User: How can an antibody grip a surface where acidic side chains and lysines lie among prolines and aromatic rings? It has to cover the nonpolar patches without stranding the polar groups beside them. The target is the bromodomain of Drosophila melanogaster nucleosome-remodeling factor subunit NURF301, and the binder is an antibody Fv.

Target: KLTSNDVEELKNLIKQMQLHKSAWPFMEPVDPKEAPDYYKVIKEPMDLKRMEIKLESNTYTKLSEFIGDMTKIFDNCRYYNPKESSFYKCAEALESYFVQKIKNF

Starting Fv: VH: QVQLQESGPGLVKPSQTLSLTCSFSGFSSSTSSYSIGWIRQPSGKGLEWLAHIPYSGNTFYNPSLKSRLTISKDTSKNQVSLKITSVTAADTAVYFCARMITKSFGVPSWGQGTLVTVSS VL: DIQMTQSTSSLSASVGDRVTITCRASQSIYKYLNWYQQKPGKAVKLLIYWADNLYSGVPSRFSGSGSGTDYTLTISSLQQEDFATYFCQQFLLLPGTFGQGTKLEIK

Predicted complex (target, then binder):
Amino acid sequence: KLTSNDVEELKNLIKQMQLHKSAWPFMEPVDPKEAPDYYKVIKEPMDLKRMEIKLESNTYTKLSEFIGDMTKIFDNCRYYNPKESSFYKCAEALESYFVQKIKNF
Amino acid sequence: QVQLQESGPGLVKPSQTLSLTCSFSGFSSSTSSYSIGWIRQPSGKGLEWLAHIPYSGNTFYNPSLKSRLTISKDTSKNQVSLKITSVTAADTAVYFCARMITKSFGVPSWGQGTLVTVSS
Amino acid sequence: DIQMTQSTSSLSASVGDRVTITCRASQSIYKYLNWYQQKPGKAVKLLIYWADNLYSGVPSRFSGSGSGTDYTLTISSLQQEDFATYFCQQFLLLPGTFGQGTKLEIK
Repeated sequence: KLTSNDVEELKNLIKQMQLHKSAWPFMEPVDPKEAPDYYKVIKEPMDLKRMEIKLESNTYTKLSEFIGDMTKIFDNCRYYNPKESSFYKCAEALESYFVQKIKNF
Repeated sequence: QVQLQESGPGLVKPSQTLSLTCSFSGFSSSTSSYSIGWIRQPSGKGLEWLAHIPYSGNTFYNPSLKSRLTISKDTSKNQVSLKITSVTAADTAVYFCARMITKSFGVPSWGQGTLVTVSS
Repeated sequence: DIQMTQSTSSLSASVGDRVTITCRASQSIYKYLNWYQQKPGKAVKLLIYWADNLYSGVPSRFSGSGSGTDYTLTISSLQQEDFATYFCQQFLLLPGTFGQGTKLEIK
């Protein structure tokens, strides 16, 4: 169960993720005008803005729920985009950063 | 509605610094969804991407011009500026400010362009 | 960088013609490609995004196709207002790069 201190640390982690140079594809929900088939292919969309909102509203009760949402961001990107794309590369870099930050949580 | 307007000097002498400003509206400078950039078109030639700056602030520059370019943002004014140092006649072009889509690099919103002539 | 090549720099056609403009990428780009129209004195217009999706407000006579390295823009029946320069742009890899353009002129 997440304590108030845990939630505050996770808020700081979200801020750090948002400042990462590889975070730009994941900052806000995908605009269907920018990727017209995205929501036909991706059934559980997630992004850093929505995660921030869920933290602020105390929607996360366990760390595993938070990690699950973060994992959706990266898995959705890798499913939708070719391996060669800048988008896929950003998911790899940002996930590596996330794993290092969350290991000591 | 996204709107972009270029402002620039019109005429610049060789060796001077060219300064351009893009004023934009229709989205907040505090959102993470925008990347503002500069594209130019020399007379009778194709489009040349110069630089862009996403919300995160990491700047991107055309490698062939990087040593002469500086892009910066002023989030309080919803402005993005480009400076090009040591201009020559080769820098004569129409300069476009553009909103680039963060995730697809599509350019759905272009300014009207501003002509800059480099002449003695 | 991914280089985008439009091998035809200028193309002459008449009103009513079917016109195709080609664009070739230096590597496979998986339909991560946009098409633009430029007329003198006017803002550049996005016509086609993701290789074959018509942008809002663009007439249906415009269409895009292609896969891999080879992409085409087709105008099914050329209108007088379609005389312009057309260029492609890849967005698979940063920075997104443009083709050199194909100018469509009145015959």

Expert: The effects on binding are predictions, as are the structures, since none of these binders has been made or assayed. HC and LC mark heavy- and light-chain residues, numbered sequentially along each chain; residues without a chain label belong to the target. Each variant is built on and compared with the incumbent, the best design so far.

User: LC Y32, in CDR-L1, hydrogen-bonds to N81 and rests against P82 and F87. What does LC Y32V do?

Expert: Predicted affinity falls sharply. No reliable bound arrangement emerges, so its contacts are unknown. Valine probably cannot span the distance to N81, and its side chain offers no hydrogen bond.

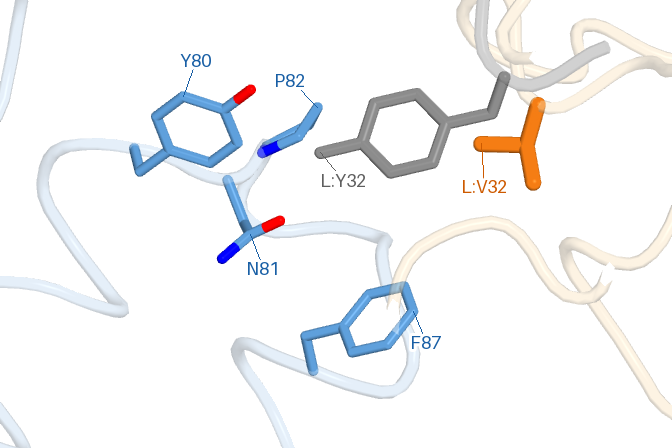
LC Y32V overlaid on the incumbent's pose, with the old side chain gray, the new one orange, and target Y80, N81, P82 and F87 blue. Each close-up shows one of several predicted models, with close polar atoms joined by dashes; the text follows the consensus of the predictions, so the two can differ.

User: HC S33, in CDR-H1, only grazes E28. How about HC S33H?

Expert: This variant is expected to be a weaker binder. Histidine lies against E28 and P29, hydrogen-bonding to the former and to the backbone of the latter. These added contacts do not explain the loss, though fitting a ring here may carry a cost.

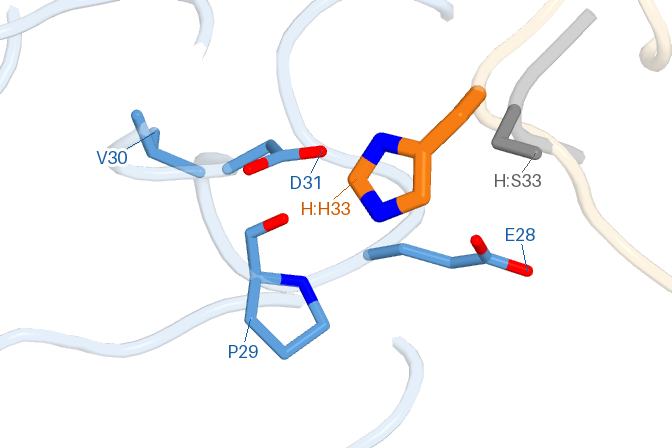
HC S33H beside target E28, P29, V30 and D31.

User: LC L92, in CDR-L3, sits against P82 and S85, and its backbone hydrogen-bonds to that of S86. What follows from LC L92P?

Expert: A large fall in predicted affinity, with no dependable placement on the target. Proline restricts the backbone and lacks leucine's reach, so it may disturb both loop shape and packing.

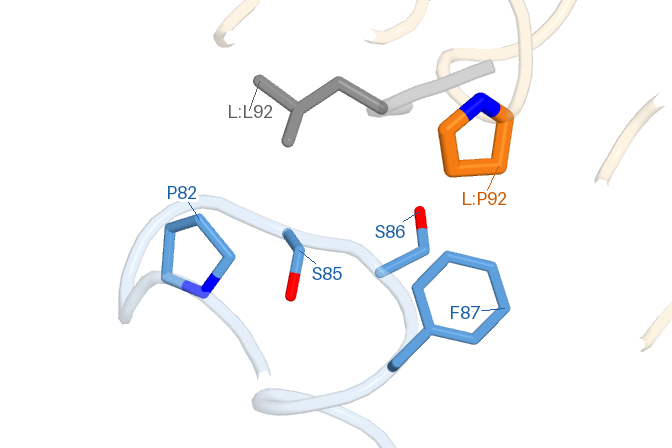
LC L92P superimposed on the incumbent's pose, with target P82, S85, S86 and F87.

User: What if LC Y32T replaces the tyrosine that meets N81, P82 and F87?

Expert: The variant is expected to be a much weaker binder, and its binding geometry is uncertain. Threonine keeps a hydroxyl, but probably holds it too near the backbone to reach N81.

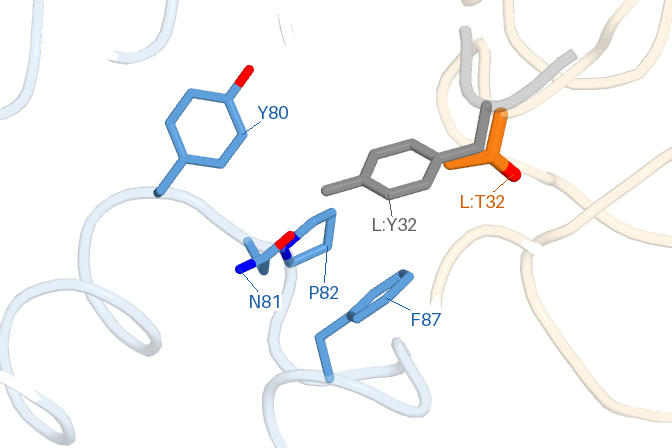
LC Y32T overlaid on the incumbent's pose, with target Y80, N81, P82 and F87.

User: LC Y30, also in CDR-L1, lies against P82 and E84 and hydrogen-bonds to E84. How does LC Y30S fare?

Expert: Predicted affinity falls. Serine only brushes P82 and loses E84, although LC W50 gains packing against E34. The tyrosine likely serves twice, covering nonpolar surface with its ring and carrying a hydroxyl out to the carboxylate.

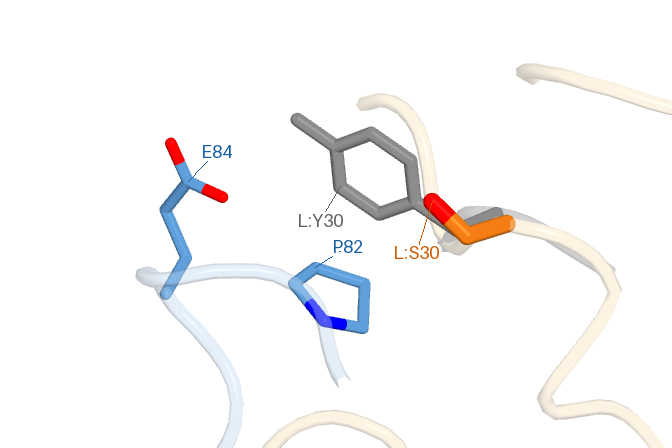
LC Y30S beside target P82 and E84.

User: And LC L92Y, at the leucine touching P82 and S85?

Expert: A far weaker binder is expected. The modelled complex is too uncertain to read contacts from, but a long, flat ring may not fit the space that leucine occupies.

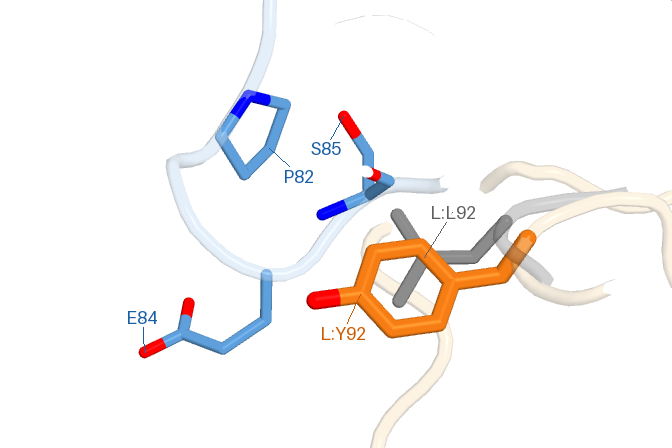
LC L92Y with target P82, E84 and S85.

User: LC L92I puts an isomer of leucine by P82 and S85. What happens?

Expert: Predicted affinity falls steeply, again without a trustworthy bound structure. Hydrophobicity alone seems insufficient. Isoleucine branches closer to the backbone, which may spoil the fit against P82.

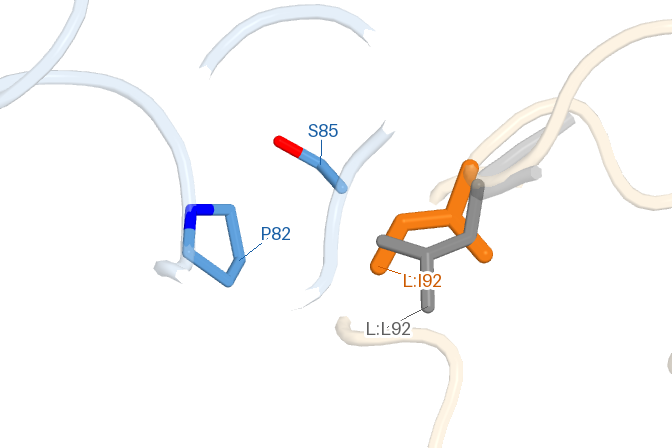
LC L92I with target P82 and S85.

User: What about HC S33M, at the serine that skims E28?

Expert: It is expected to be a much weaker binder, and it cannot be placed with confidence. Together with the histidine result, this suggests that the position has little tolerance for bulk, whether rigid or flexible.

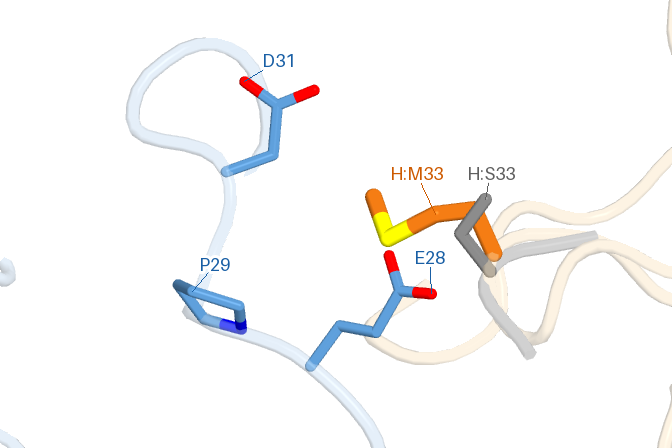
HC S33M near target E28, P29 and D31.

User: LC L93, in CDR-L3, makes only glancing contact with E84, S85, S86 and K89. What does LC L93D do?

Expert: Predicted affinity rises, and this variant becomes the incumbent. Aspartate hydrogen-bonds to S86 and forms a salt bridge with K89, while LC L94 loses its packing against W24. A carboxylate probably suits this polar patch because it pairs with groups that leucine leaves unsatisfied.

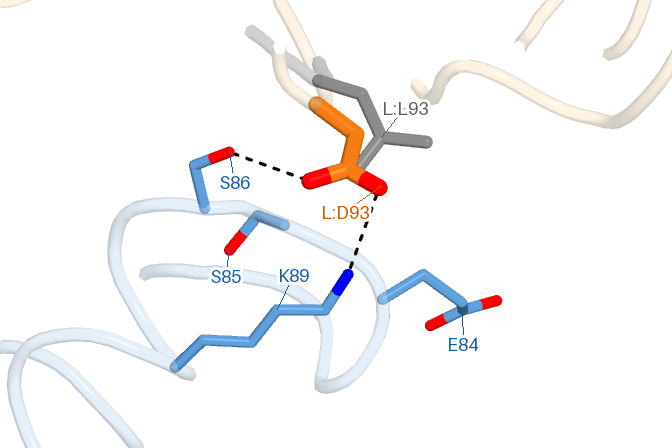
LC L93D with target E84, S85, S86 and K89.

User: HC I101, in CDR-H3, leans on E34. How does HC I101K compare?

Expert: Predicted affinity is about level, so the incumbent stays. Lysine keeps the E34 contact and forms a salt bridge with D31. Elsewhere, HC F60 meets K21 and the HC S104 backbone hydrogen-bonds to E34. The cost of desolvating and ordering a lysine may cancel these gains.

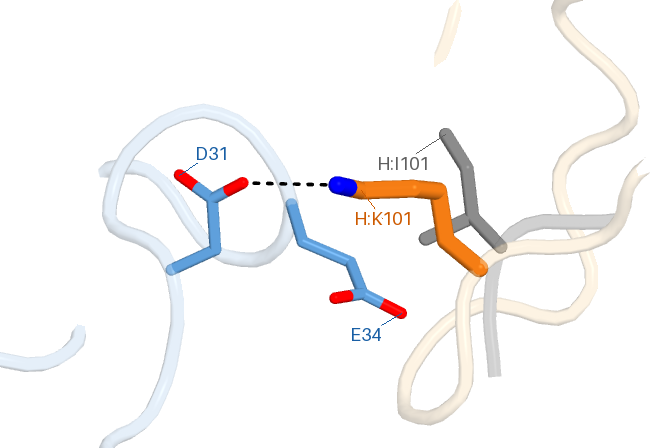
HC I101K beside target D31 and E34.

User: HC S56, in CDR-H2, lightly contacts M27. What comes of HC S56N?

Expert: Little changes in predicted affinity, and the mutation is not kept. Asparagine hydrogen-bonds to the Q18 backbone, and the HC T59 backbone bonds to K21. Such bonds may merely replace ones made with water.

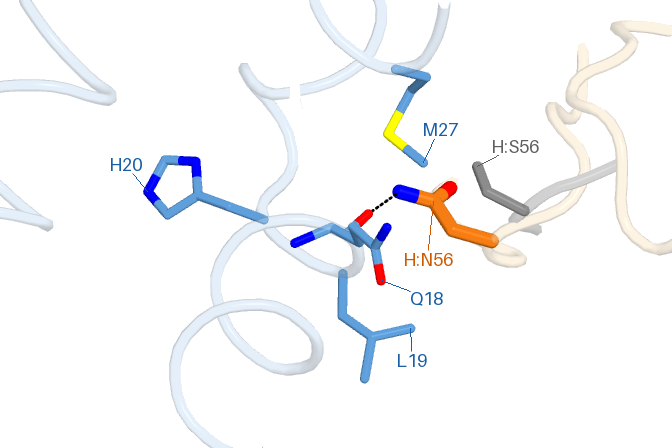
HC S56N with target Q18, L19, H20 and M27.

User: HC F60, in the same loop, rests on W24. What about HC F60I?

Expert: This is expected to be a stronger binder, and the mutation joins LC L93D in the incumbent. Isoleucine still contacts W24, while HC N58 now touches that ring and hydrogen-bonds to the Q18 backbone. CDR-H3 gives up packing between HC T102 and W24, HC K103 and V30, and HC F105 and F87. The smaller side chain may let CDR-H2 settle more snugly, outweighing those losses.

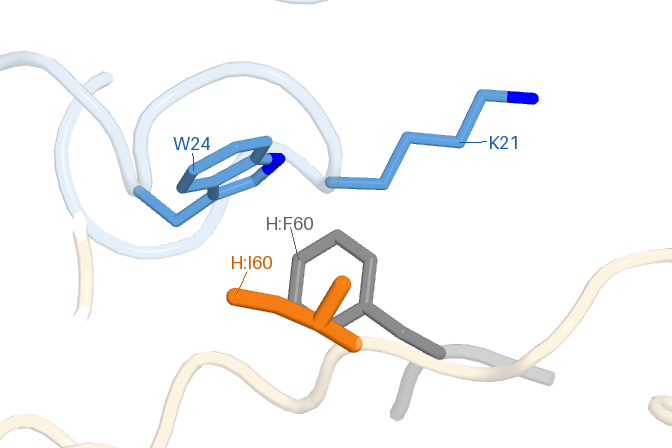
HC F60I beside target K21 and W24.

User: HC T31, in CDR-H1, has no lasting contact with the target. What does HC T31S do?

Expert: Predicted affinity stays about the same, and threonine remains. Serine hydrogen-bonds to E28, but HC K66 comes near the similarly charged K21, and HC F105 loses contact with W24. These changes plausibly offset each other.

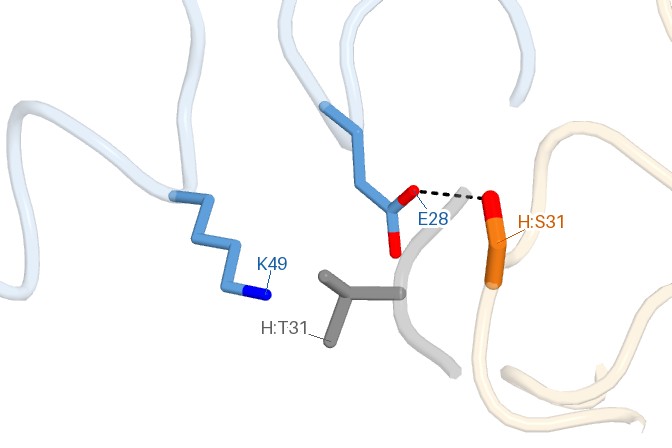
HC T31S with target E28 and K49.

User: HC K103, in CDR-H3, lies against P25 and hydrogen-bonds to its backbone. How does HC K103R fare?

Expert: A comparable binder is expected, so lysine is retained. Arginine still touches P25 and adds packing and a salt bridge with E34, but the backbone hydrogen bond disappears. It looks like an even trade of polar partners.

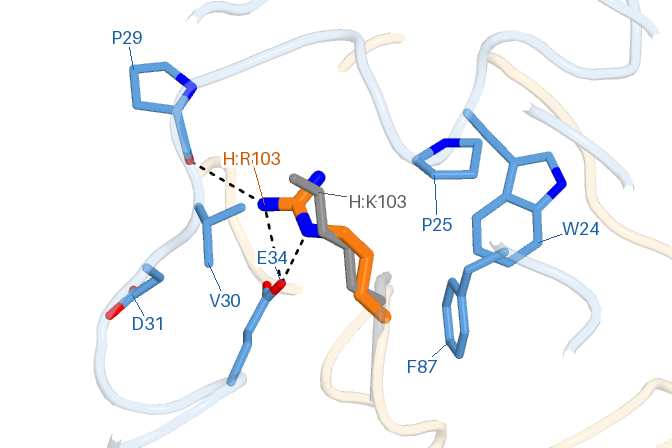
HC K103R among target W24, P25, P29, V30, D31, E34 and F87.

User: LC L92 still contacts P82 and S85 and pairs with the S86 backbone. What about LC L92T?

Expert: Predicted affinity falls a long way. Threonine preserves the S85 contact and the backbone bond but loses P82. That points to leucine's particular fit against P82, a reading consistent with the proline, tyrosine and isoleucine variants.

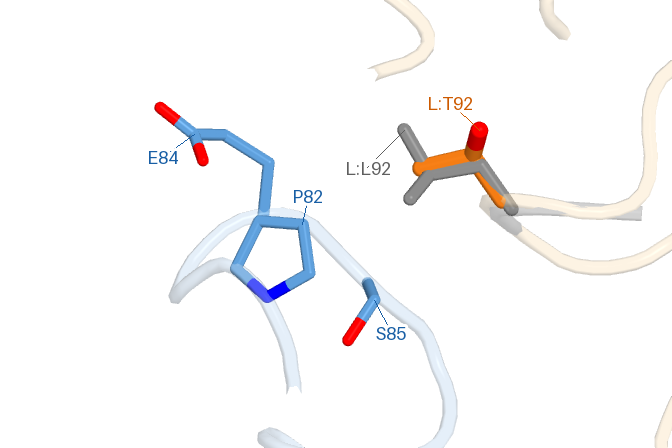
LC L92T with target P82, E84 and S85.

User: LC Y32W changes the ring that faces N81, P82 and F87. What is the result?

Expert: A far weaker binder is expected, with no well-defined docking. Aromatic character is apparently not enough. Tryptophan may be too broad, or may point its hydrogen-bond donor away from N81.

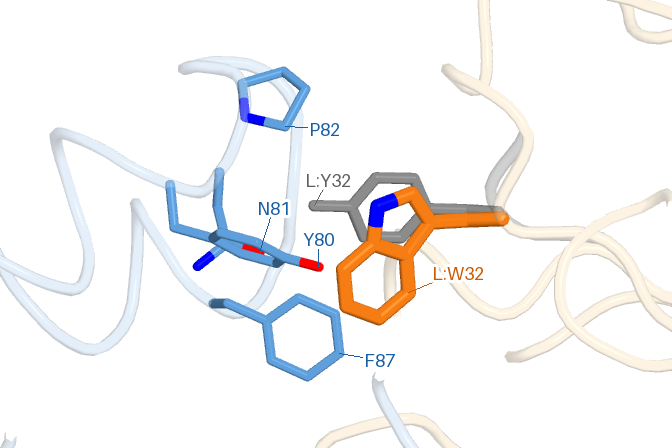
LC Y32W superimposed on the incumbent's pose, with target Y80, N81, P82 and F87.

User: In the incumbent, HC S56 now sits against M27. What does HC S56D do?

Expert: Predicted affinity falls. Aspartate lands near E28, while HC N58 leaves W24 to touch L19 and hydrogen-bond to its backbone. Since the similarly sized asparagine makes little difference in an earlier incumbent, repulsion between the carboxylates is the likely cause.

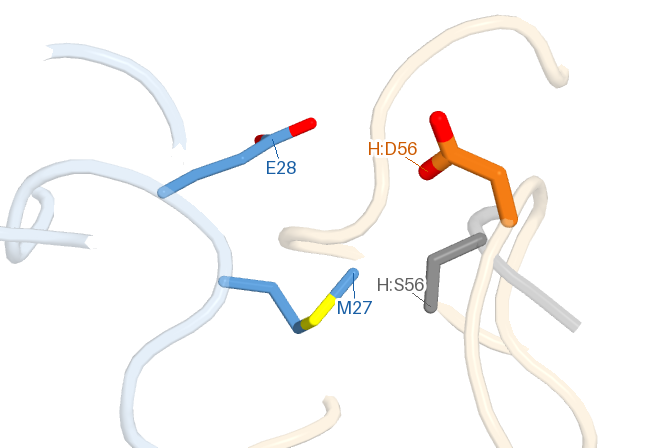
HC S56D beside target M27 and E28.

User: And LC Y32R, replacing the tyrosine that bonds to N81 and contacts P82 and F87?

Expert: Predicted affinity rises, making this the incumbent. Arginine keeps a hydrogen bond to N81 and adds one to the Y80 backbone, though the ring's packing is gone. Elsewhere, the HC S32 backbone bonds to E28, HC S33 meets E34, and HC K103 touches F87. Set beside valine, threonine and tryptophan, arginine suggests that this position needs a donor at the tip of a long side chain that is not too broad.

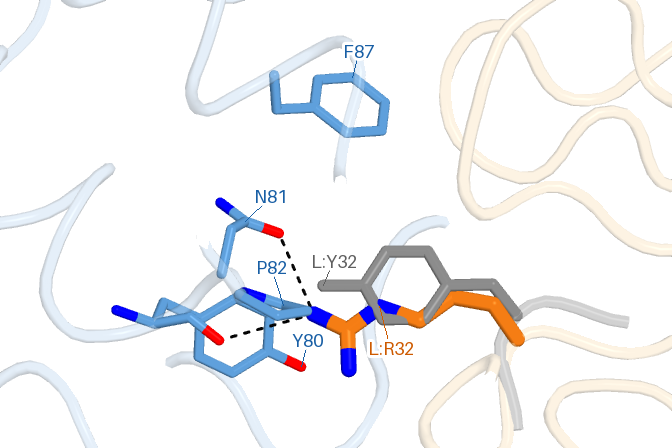
LC Y32R with target Y80, N81, P82 and F87.

User: Which design comes out best overall?

Expert: The one carrying LC L93D, HC F60I and LC Y32R. It is expected to be a much stronger binder than the starting Fv, and its interface is modelled with confidence.

Final Fv: VH: QVQLQESGPGLVKPSQTLSLTCSFSGFSSSTSSYSIGWIRQPSGKGLEWLAHIPYSGNTIYNPSLKSRLTISKDTSKNQVSLKITSVTAADTAVYFCARMITKSFGVPSWGQGTLVTVSS VL: DIQMTQSTSSLSASVGDRVTITCRASQSIYKRLNWYQQKPGKAVKLLIYWADNLYSGVPSRFSGSGSGTDYTLTISSLQQEDFATYFCQQFLDLPGTFGQGTKLEIK

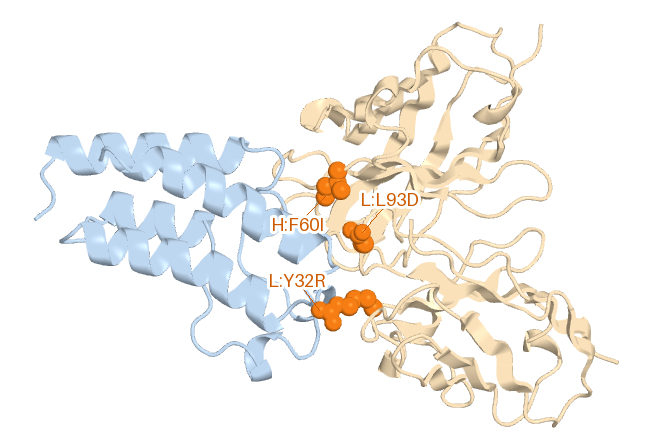
The whole final complex, with the target pale blue, the binder pale orange, and the side chains that differ from the start as orange spheres.

User: What does this target want from a binder?

Expert: The predictions favor a close light-chain fit along the stretch from Y80 to K89. That means a long donor, LC R32, for N81 and the Y80 backbone; a hydroxyl-bearing ring, LC Y30, for P82 and E84; the exact shape of LC L92 against P82; and a carboxylate, LC D93, for S86 and K89. The backbones of LC L92 and LC L94 also bond to S86, and LC W50 covers A35, P36 and Y80, though no variant isolates what those contacts contribute.

On the heavy chain, the predictions favor a compact hydrophobe, HC I60, against W24 and a small residue such as HC S33 near the acidic stretch. Beside P25, HC K103 and its arginine replacement serve about equally.

They argue against short side chains or tryptophan in place of LC R32, trimming LC Y30, reshaping LC L92, enlarging HC S33, and replacing HC S56 with an acid near E28. An extra hydrogen bond or salt bridge often leaves predicted affinity unchanged, so each should be weighed against the water and the contacts it displaces.